# Antibody Fv design against a HicB family antitoxin

The target was an alphaproteobacterial HicB family antitoxin from a type II toxin-antitoxin system, possibly a single domain of it. All structures and binding outcomes below were predicted by computer, and none was measured.

Target sequence: MIKYRVKLEPDDNDTVLVTAPDFPGVITFGDTREEALHHAVGAFREMIAAKIHNKEPIPAPSKIKKGEPFIVLPLQTEMKVRLYQSMMDKGVRKAELARRMKLHRQEVERILDFHQSTSLNKIESAFAALGQSLQIEVTETV

Starting Fv: VH: QVQLVQSGAEVKKPGASVKVSCKASGYKLTDLFMHWVRQAPGQGLEWMGEIYIPTGKTNYNEKFKSRVTMTRDTSTSTVYMELSSLRSEDTAVYYCARENDEYGLDLWGQGTTVTVSS VL: DIQMTQSPSSLSASVGDRVTITCRASQGIDSFLAWYQQKPGKAPKLLIYSASSLQTGVPSRFSGSGSGTDFTFTISSLQPEDIATYYCQQFYDLPFTFGQGTKLEIK

Here is the predicted structure of the unmutated complex.
């Protein structure tokens, strides 16, 4: 689970401004706190995609203090982030992933694209090609 | 300016070693493979190996594996290629080159001439 | 190792001619192929990457096509400055081998 703390502040248009202390450039707003947090998830996803495109490191989240607002990355977004990080840690190119998975280049590009939905089977196969497996933990909501 | 600047020409005797440096300036070194390619006089291009800068992991062409060592120093944005037990057939121009993320060597050093003669 | 075979080994053509160079891989390499130009005494220059993508700053008269095992490099209208040796390279699997080169001359 990847969580980023956020700041929620009133805007002069009766909206809620969201900023991300750990991730400069993530800025959005909504009419309510709930809507602003929802928009923030999308803003994080776009900024993560930009970092990956530019081959820049994804900022690490800091510790979340009691009562501090935060967003949680959607599971598929988190899995693609972790796949990308694993490829970088192991020095595995898209070409080598394609060869290991016996897929065409374009299919590997779709697996790594944050705007594409990828089946769980394909994501598991990608991690298996890197010598890794996924474990799932289900927790109660608060 | 984005460029790769290599160390100067070397003249060596058989059995010696040579270490060629390649300094990157004007770009990020942390996300790239750096390659070494040589070219003997009048001959084609020969891939020698690569180093993955973030970790220092190397992949060598089997032809050179026993004699080549590639290293990097991220603090100075410099990569090195050392070739030992030199022979006359190692006389060549040695290039460093960076890989783009779309499968091509898009930036090349100026080349380092290594001459091995008795 | 994946062998890359270029054809022809040398070529003479006139200014304005359409020039075609081929590269054949000993096994399928998808689109993981690059084309380089090298002039005497100079480092190689990337022209085409990913089989068909034009590198920034490269004139549009240069193009590449193909996938799998058979690849074609084309100069649509040969210019005097295109005298060089041309190389293909595969990026599918280690070692990342080059073709033997094609020397291009102007008649």
């Amino acid at each position: 689970m990847i969580k980023y703390r956020v700041k929620l502040e009133p805007d002069d248009n009766d909206t809620v401004l969201v900023t991300a202390p750990d991730f400069p450039g993530v800025i959005t707003f909504g009419d309510t706190r709930e809507e602003a947090l929802h928009h923030a998830v999308g803003a994080f996803r776009e900024m993560i995609a930009a970092k990956i495109h530019n081959k820049e490191p994804i900022p690490a989240p800091s510790k979340i203090k009691k009562g501090e607002p935060f967003i949680v990355l959607p599971l598929q977004t988190e899995m693609k982030v972790r796949l990308y990080q694993s490829m970088m840690d192991k020095g595995v190119r898209k070409a080598e992933l394609a060869r290991r998975m016996k897929l065409h280049r374009q299919e590997v590009e779709r697996i790594l694209d944050f705007h594409q939905s990828t089946s769980l089977n394909k994501i598991e196969s990608a991690f298996a090609a890197l010598g890794q497996s996924l474990q799932i933990e289900v927790t109660e909501t608060v | 300016q984005v460029q790769l600047v290599q160390s100067g020409a070397e003249v060596k005797k058989p059995g010696a070693s040579v270490k060629v440096s390649c300094k990157a300036s004007g770009y990020k070194l942390t996300d790239l493979f750096m390659h070494w390619v040589r070219q003997a006089p009048g001959q084609g291009l020969e891939w020698m190996g690569e180093i993955y800068i973030p970790t220092g992991k190397t992949n060598y062409n089997e032809k050179f594996k026993s004699r080549v060592t590639m290293t990097r120093d991220t603090s100075t944005s410099t990569v090195y290629m050392e070739l030992s037990s030199l022979r006359s057939e190692d006389t060549a121009v040695y290039y460093c080159a960076r890989e783009n993320d779309e499968y091509g060597l898009d930036l090349w050093g100026q080349g380092t001439t290594v001459t091995v003669s008795s | 190792d994946i062998q890359m075979t270029q054809s022809p080994s040398s070529l003479s053509a006139s200014v304005g001619d359409r020039v075609t160079i081929t590269c054949r891989a000993s096994q399928g390499i998808d689109s993981f192929l690059a084309w380089y130009q090298q002039k005497p005494g100079k480092a190689p220059k990337l022209l085409i990457y990913s089989a068909s993508s034009l590198q920034t700053g490269v004139p549009s008269r240069f193009s590449g096509s193909g996938s799998g095992t058979d690849f074609t490099f084309t100069i649509s209208s040969l210019q005097p400055e295109d005298i060089a040796t041309y190389y293909c390279q595969q990026f599918y699997d280690l070692p990342f081998t080059f073709g033997q080169g094609t020397k291009l001359e102007i008649k």

The starting Fv sat on a largely helical, basic surface presenting Lys55, Arg93, Arg99 and Arg105, with Met88, Gly91 and Ala95 offering uncharged places to pack. Binder residues carry H: for the heavy chain or L: for the light chain, and target residues have no prefix. Numbering is sequential along each chain and follows no antibody scheme. Each mutant was built on and compared with the template, meaning the best design up to that point.

Mutant 1. The affinity of L:S31R + L:F32M + L:Y92S was estimated to be lower than that of the template, which was kept. In CDR-L1, L:Phe32 had packed against Ala95 and Arg105, whereas methionine only grazed Ala95. L:Ser31 had brushed Arg105, and arginine there found no stable partner. In CDR-L3, L:Ser92 made a backbone hydrogen bond to Arg99 but lacked the tyrosine's packing. L:Asp30 gained a hydrogen bond to His104, but it and L:Ser50 lost theirs to Arg105, and H:Tyr103 lost its bond to Ala95. Removing aromatic faces from beside arginines was a plausible cause, though the swaps were not separated.

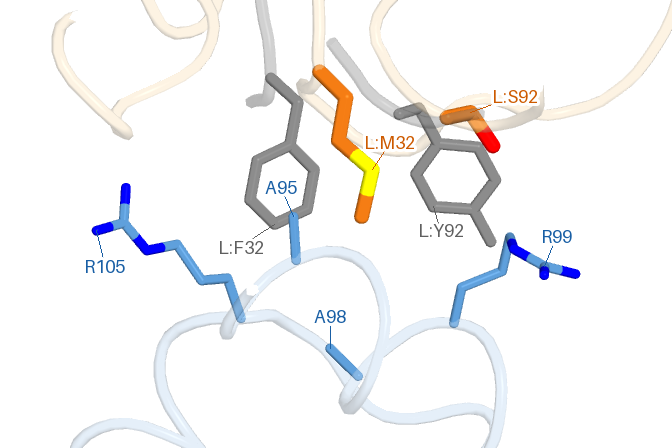
L:F32M and L:Y92S near Ala95, Ala98, Arg99 and Arg105, with old side chains in gray, new ones in orange and target residues in blue. Here and below, any dashes link polar atoms that lie close in one sampled model; a bond that most other predictions lack is treated as absent in the text.

Mutant 2. According to the prediction, H:E50W + L:D30E bound far worse than the template, and it was dropped. H:Glu50 in CDR-H2 had formed a salt bridge with Arg93, while L:Asp30 had packed on Arg105 and hydrogen-bonded to its backbone. The mutant could not be placed reliably, so its contacts were unknown. Trading an acid for a bulky indole beside Arg93 looked the harsher change, but the longer side chain at L:30 may also have mattered.

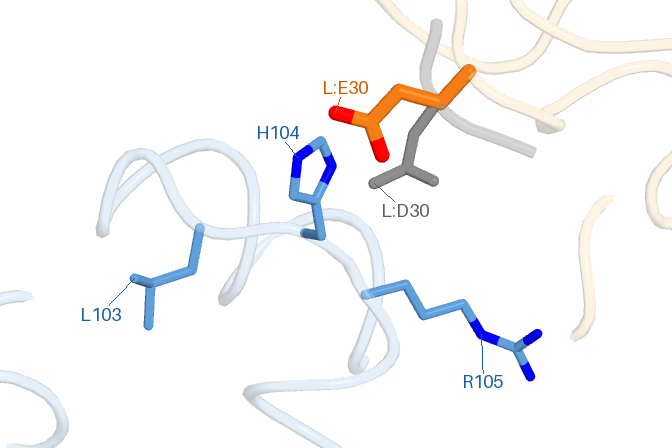
L:D30E beside Leu103, His104 and Arg105.

Mutant 3. When H:E102D + H:Y103H was set against the template, its predicted binding was judged about equivalent, and the template stayed. In CDR-H3, H:Glu102 had paired with Arg105 while lying near the like-charged Glu109. The shorter aspartate instead hydrogen-bonded to the Ala95 backbone. H:Tyr103 had bonded to that backbone and packed on Arg93, Ala95 and Arg105, but histidine held no lasting contact. H:Asn100 gained a hydrogen bond to Lys55, and L:Asp93 came near the acidic Glu96. Either gains offset losses, or the original contacts at this loop tip were worth little.

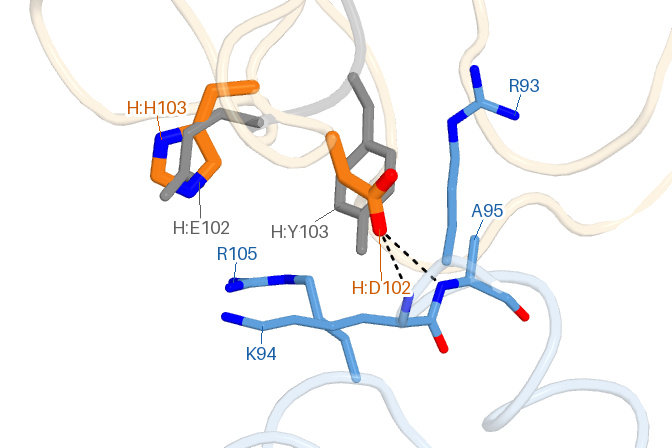
H:E102D and H:Y103H with Arg93, Lys94, Ala95 and Arg105.

Mutant 4. In the model, H:Y52A + L:F32L seemed to hurt binding severely, and the pair was discarded. H:Tyr52 in CDR-H2 had lain against Met88 and Gly91 and hydrogen-bonded to the Met88 backbone. Alanine could offer neither that surface nor the hydroxyl, and leucine at L:32 removed the ring from Ala95 and Arg105. No trustworthy pose emerged, and the damage could not be divided between the two swaps.

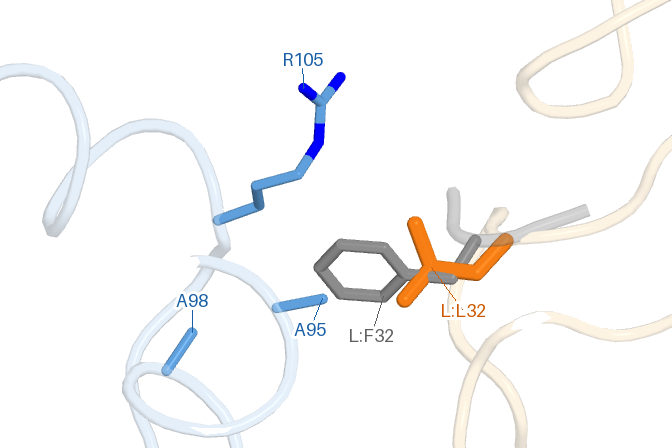
L:F32L near Ala95, Ala98 and Arg105.

Mutant 5. The affinity of L:D30S + L:D93S was estimated to fall below the template's, so neither swap was kept. L:Ser30 did not maintain the aspartate's contacts with Arg105. In CDR-L3, L:Asp93 had packed on Arg99 and formed a salt bridge with it, while serine scarcely reached it. H:Tyr103 also let go of Ala95, although H:Glu102 gained packing on Lys94. Taking two negative charges away from an arginine-rich face probably explained the decline.

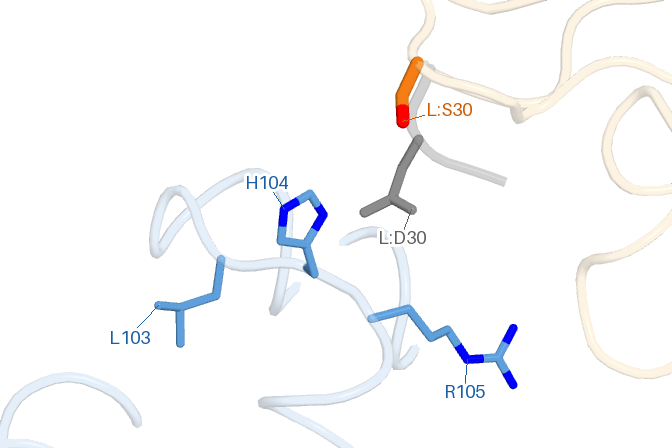
L:D30S beside Leu103, His104 and Arg105.

Mutant 6. H:D101W + H:Y103E was predicted to bind better than the template and replaced it. H:Asp101 in CDR-H3 had packed on Lys55 and formed a salt bridge with it. Tryptophan gave up the charge pair but packed on Lys55, Tyr84, Met87 and Lys94. H:Glu103 retained none of the tyrosine's contacts and made no persistent ones in this pose. An indole suits aromatic and methionine side chains and the aliphatic stems of lysines, so broader packing was a likely source of the gain, although neither swap was tested alone.

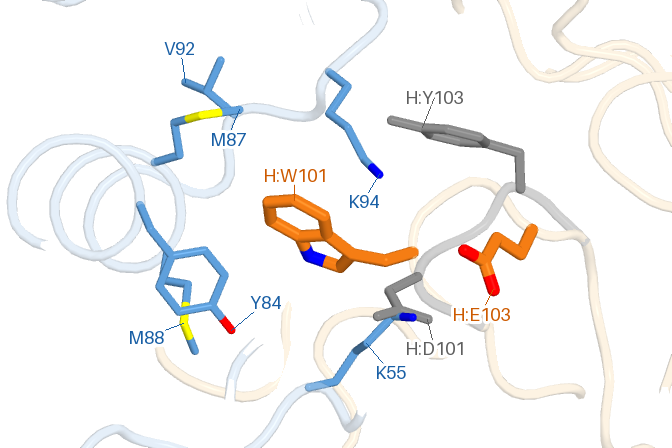
H:D101W and H:Y103E among Lys55, Tyr84, Met87, Met88, Val92 and Lys94, with the old binder laid onto the new pose.

Mutant 7. H:E50D was compared with the new template, and its predicted binding was judged much the same, so it was not adopted. Aspartate formed a salt bridge with Arg93 just as glutamate had. The position evidently tolerated an acid one methylene shorter.

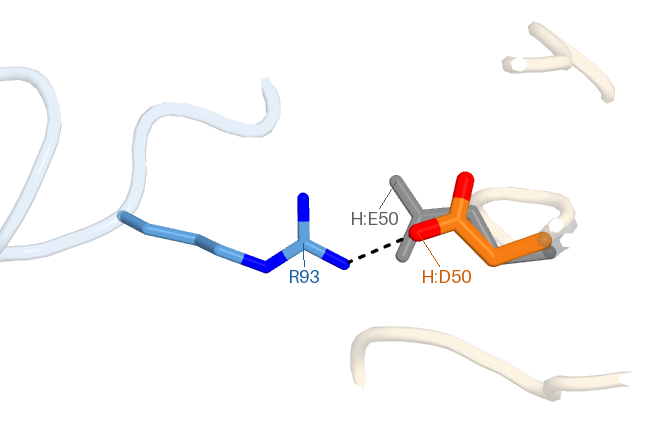
H:E50D facing Arg93.

Mutant 8. L:F32Y seemed to make little difference to modelled binding, and the template was unchanged. L:Phe32 had by now been packing on Lys94 as well as Ala95 and Arg105, and tyrosine kept the latter two. The ring appeared to supply the useful contact, with no evident benefit from the hydroxyl.

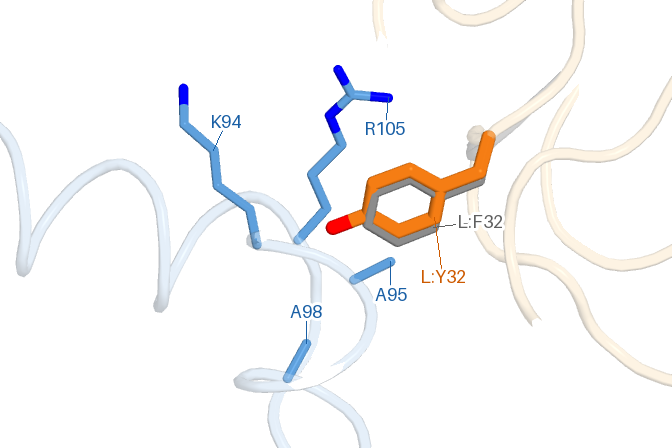
L:F32Y with Lys94, Ala95, Ala98 and Arg105.

Mutant 9. The estimated affinity of H:E50D + H:N100D was close to that of the template, which was retained. H:Asp50 again paired with Arg93, and H:Trp101 picked up packing on Gly91 and Arg93. At H:100 in CDR-H3, aspartate only skimmed Lys55, as asparagine had. An extra negative charge that formed no salt bridge apparently added little.

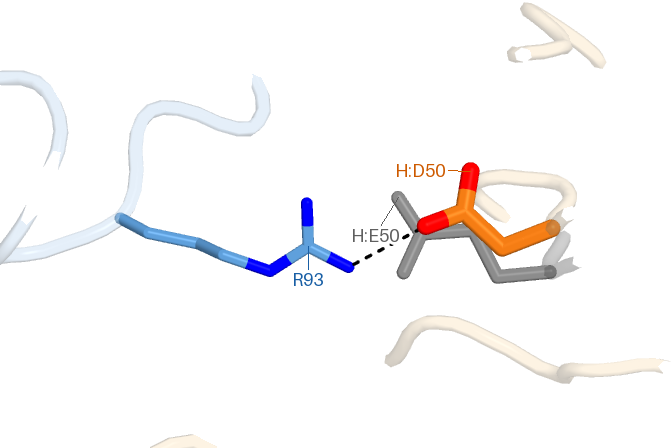
H:E50D next to Arg93.

Mutant 10. By the prediction, L:Y92P bound worse than the template, and it was set aside. Proline preserved the backbone hydrogen bond to Arg99 but lost the tyrosine's packing on it. L:Asp93 also stopped packing on Arg99, and L:Asp30 on Arg105. Together with the serine in mutant 1, this suggested that the backbone bond could not substitute for the aromatic side chain, though proline may also have constrained the loop.

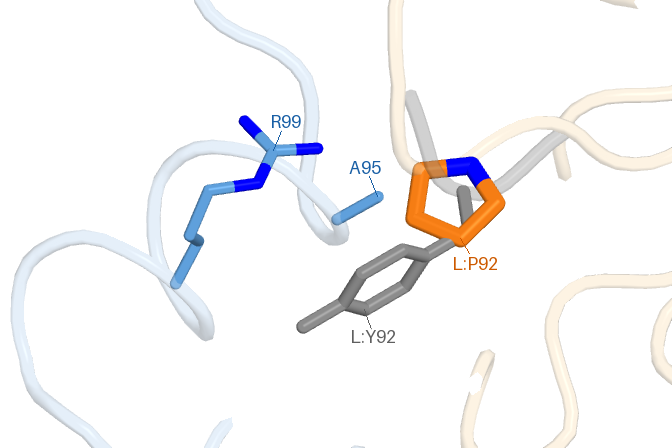
L:Y92P near Ala95 and Arg99.

Mutant 11. Weighed against the template, H:D31F + H:L32N + H:E50D was judged better in predicted binding and became the new template. In CDR-H1, H:Asp31 had lacked a stable contact, whereas phenylalanine packed on Pro57 and Met88. H:Asn32 lost the leucine's faint touch on Met88. H:Asp50 kept the Arg93 salt bridge, and H:Trp101 gained packing on Arg93. Since H:E50D alone had been neutral, the gain probably came from the CDR-H1 pair. A ring reaching a nonpolar patch was an attractive explanation, but it was not isolated.

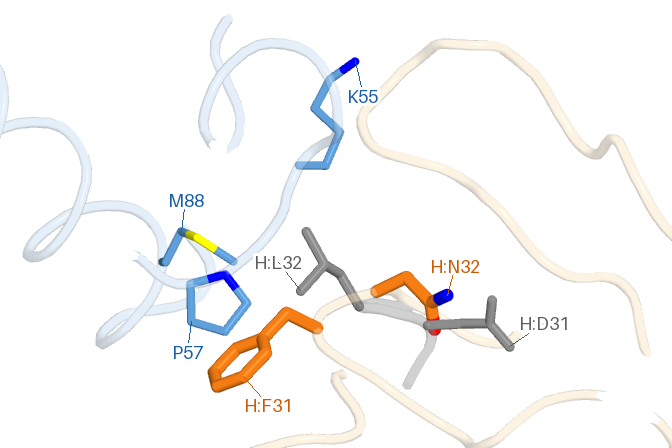
H:D31F and H:L32N near Lys55, Pro57 and Met88, with the old binder laid onto the new pose.

Mutant 12. H:Y52D + L:D30Y seemed to harm computed binding greatly and was not carried forward. The swaps put a short acid where H:Tyr52 had covered Met88 and Gly91, and a large neutral ring where L:Asp30 had met Arg105. The model found no dependable pose. Both changes looked chemically mismatched, and either could have been responsible.

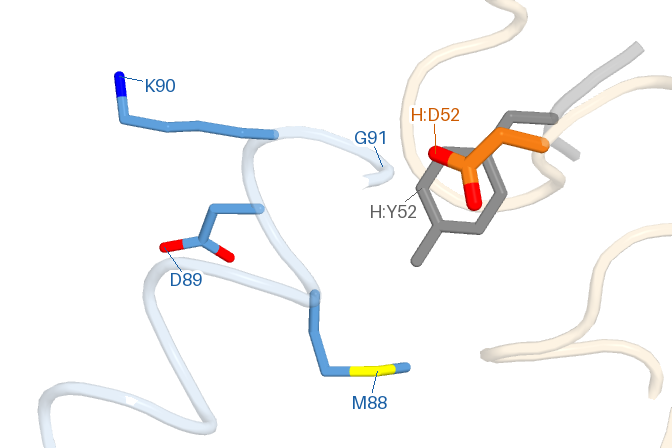
H:Y52D beside Met88, Asp89, Lys90 and Gly91.

Mutant 13. The affinity of H:Y52I + H:N59S was estimated to be lower than the template's, and the template stood. Isoleucine still packed on Gly91 but lost both the packing and the hydrogen bond with Met88. Also in CDR-H2, H:Ser59 lost the asparagine's marginal contact with Arg93. H:Trp101 shifted from Arg93 toward Tyr84, Met87 and Lys94. Losing Met88 seemed the likelier cause, in keeping with the other mutants that lacked H:Tyr52.

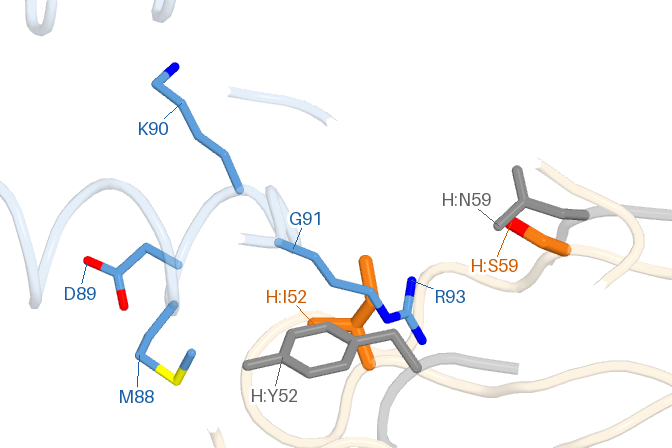
H:Y52I and H:N59S with Met88, Asp89, Lys90, Gly91 and Arg93.

Mutant 14. According to the prediction, H:E102F bound better than the template, and it was adopted. H:Glu102 had been packing on Arg93 and Lys94 and hydrogen-bonding to the backbone of Lys94 and Ala95. Phenylalanine packed on His53 instead, and its neighbours rearranged. H:Glu103 left a salt bridge it had acquired with Lys55 and took over those backbone bonds, while H:Trp101 left Arg93. H:Thr30 and H:Phe31 gained hydrogen bonds to the Lys55 backbone, and H:Thr30 packed on Pro57. The benefit may have owed as much to this resettling as to the new ring contact.

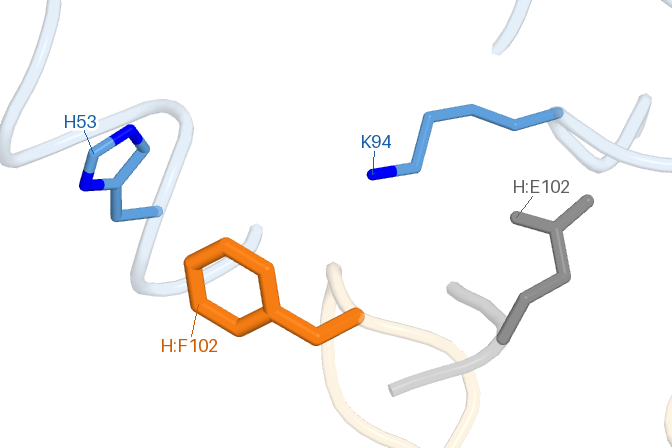
H:E102F with His53 and Lys94, with the old binder laid onto the new pose.

Mutant 14 was the best design overall, with a confidently modelled interface and far better predicted binding than the starting Fv. It carried H:D31F + H:L32N + H:E50D + H:D101W + H:E102F + H:Y103E and the original light chain.

Final Fv: VH: QVQLVQSGAEVKKPGASVKVSCKASGYKLTFNFMHWVRQAPGQGLEWMGDIYIPTGKTNYNEKFKSRVTMTRDTSTSTVYMELSSLRSEDTAVYYCARENWFEGLDLWGQGTTVTVSS VL: DIQMTQSPSSLSASVGDRVTITCRASQGIDSFLAWYQQKPGKAPKLLIYSASSLQTGVPSRFSGSGSGTDFTFTISSLQPEDIATYYCQQFYDLPFTFGQGTKLEIK

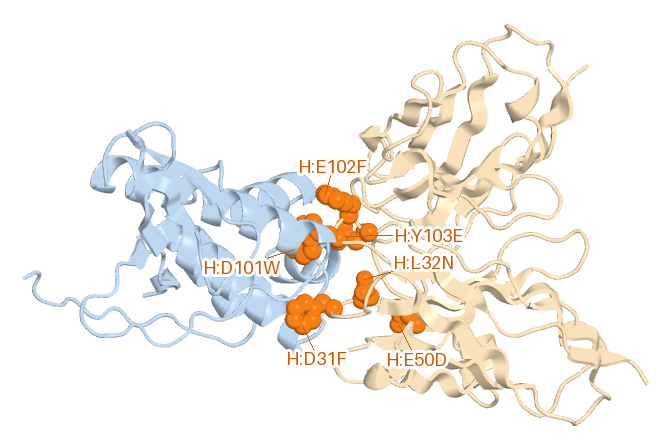
The whole final complex, with the target in pale blue, the binder in pale orange and side chains that differ from the start as orange spheres.

The predictions favored aromatic side chains on the heavy-chain side of the site. H:Trp101 ended up against Ile52, His53, Lys55, Tyr84, Met88, Lys94 and Leu112, with H:Phe102 on His53 and H:Phe31 on Met88 and the Lys55 to Pro57 loop. H:Tyr52 supplied both packing and a hydrogen bond at Met88.

At the arginines, the predictions favored acids accompanied by rings. Arg93 paired with H:Glu99 and either acid at H:50, flanked by H:Phe33 and L:Phe96. Arg99 was held by L:Asp93 and L:Tyr92, and Arg105 by L:Asp30 and phenylalanine or tyrosine at L:32. H:100 and H:103 appeared more tolerant.

The predictions argued against replacing H:Tyr52, removing the rings at L:32 or L:92, changing L:Asp30, or losing the acids at H:50 and L:93, although only the L:92 case rested on a single swap.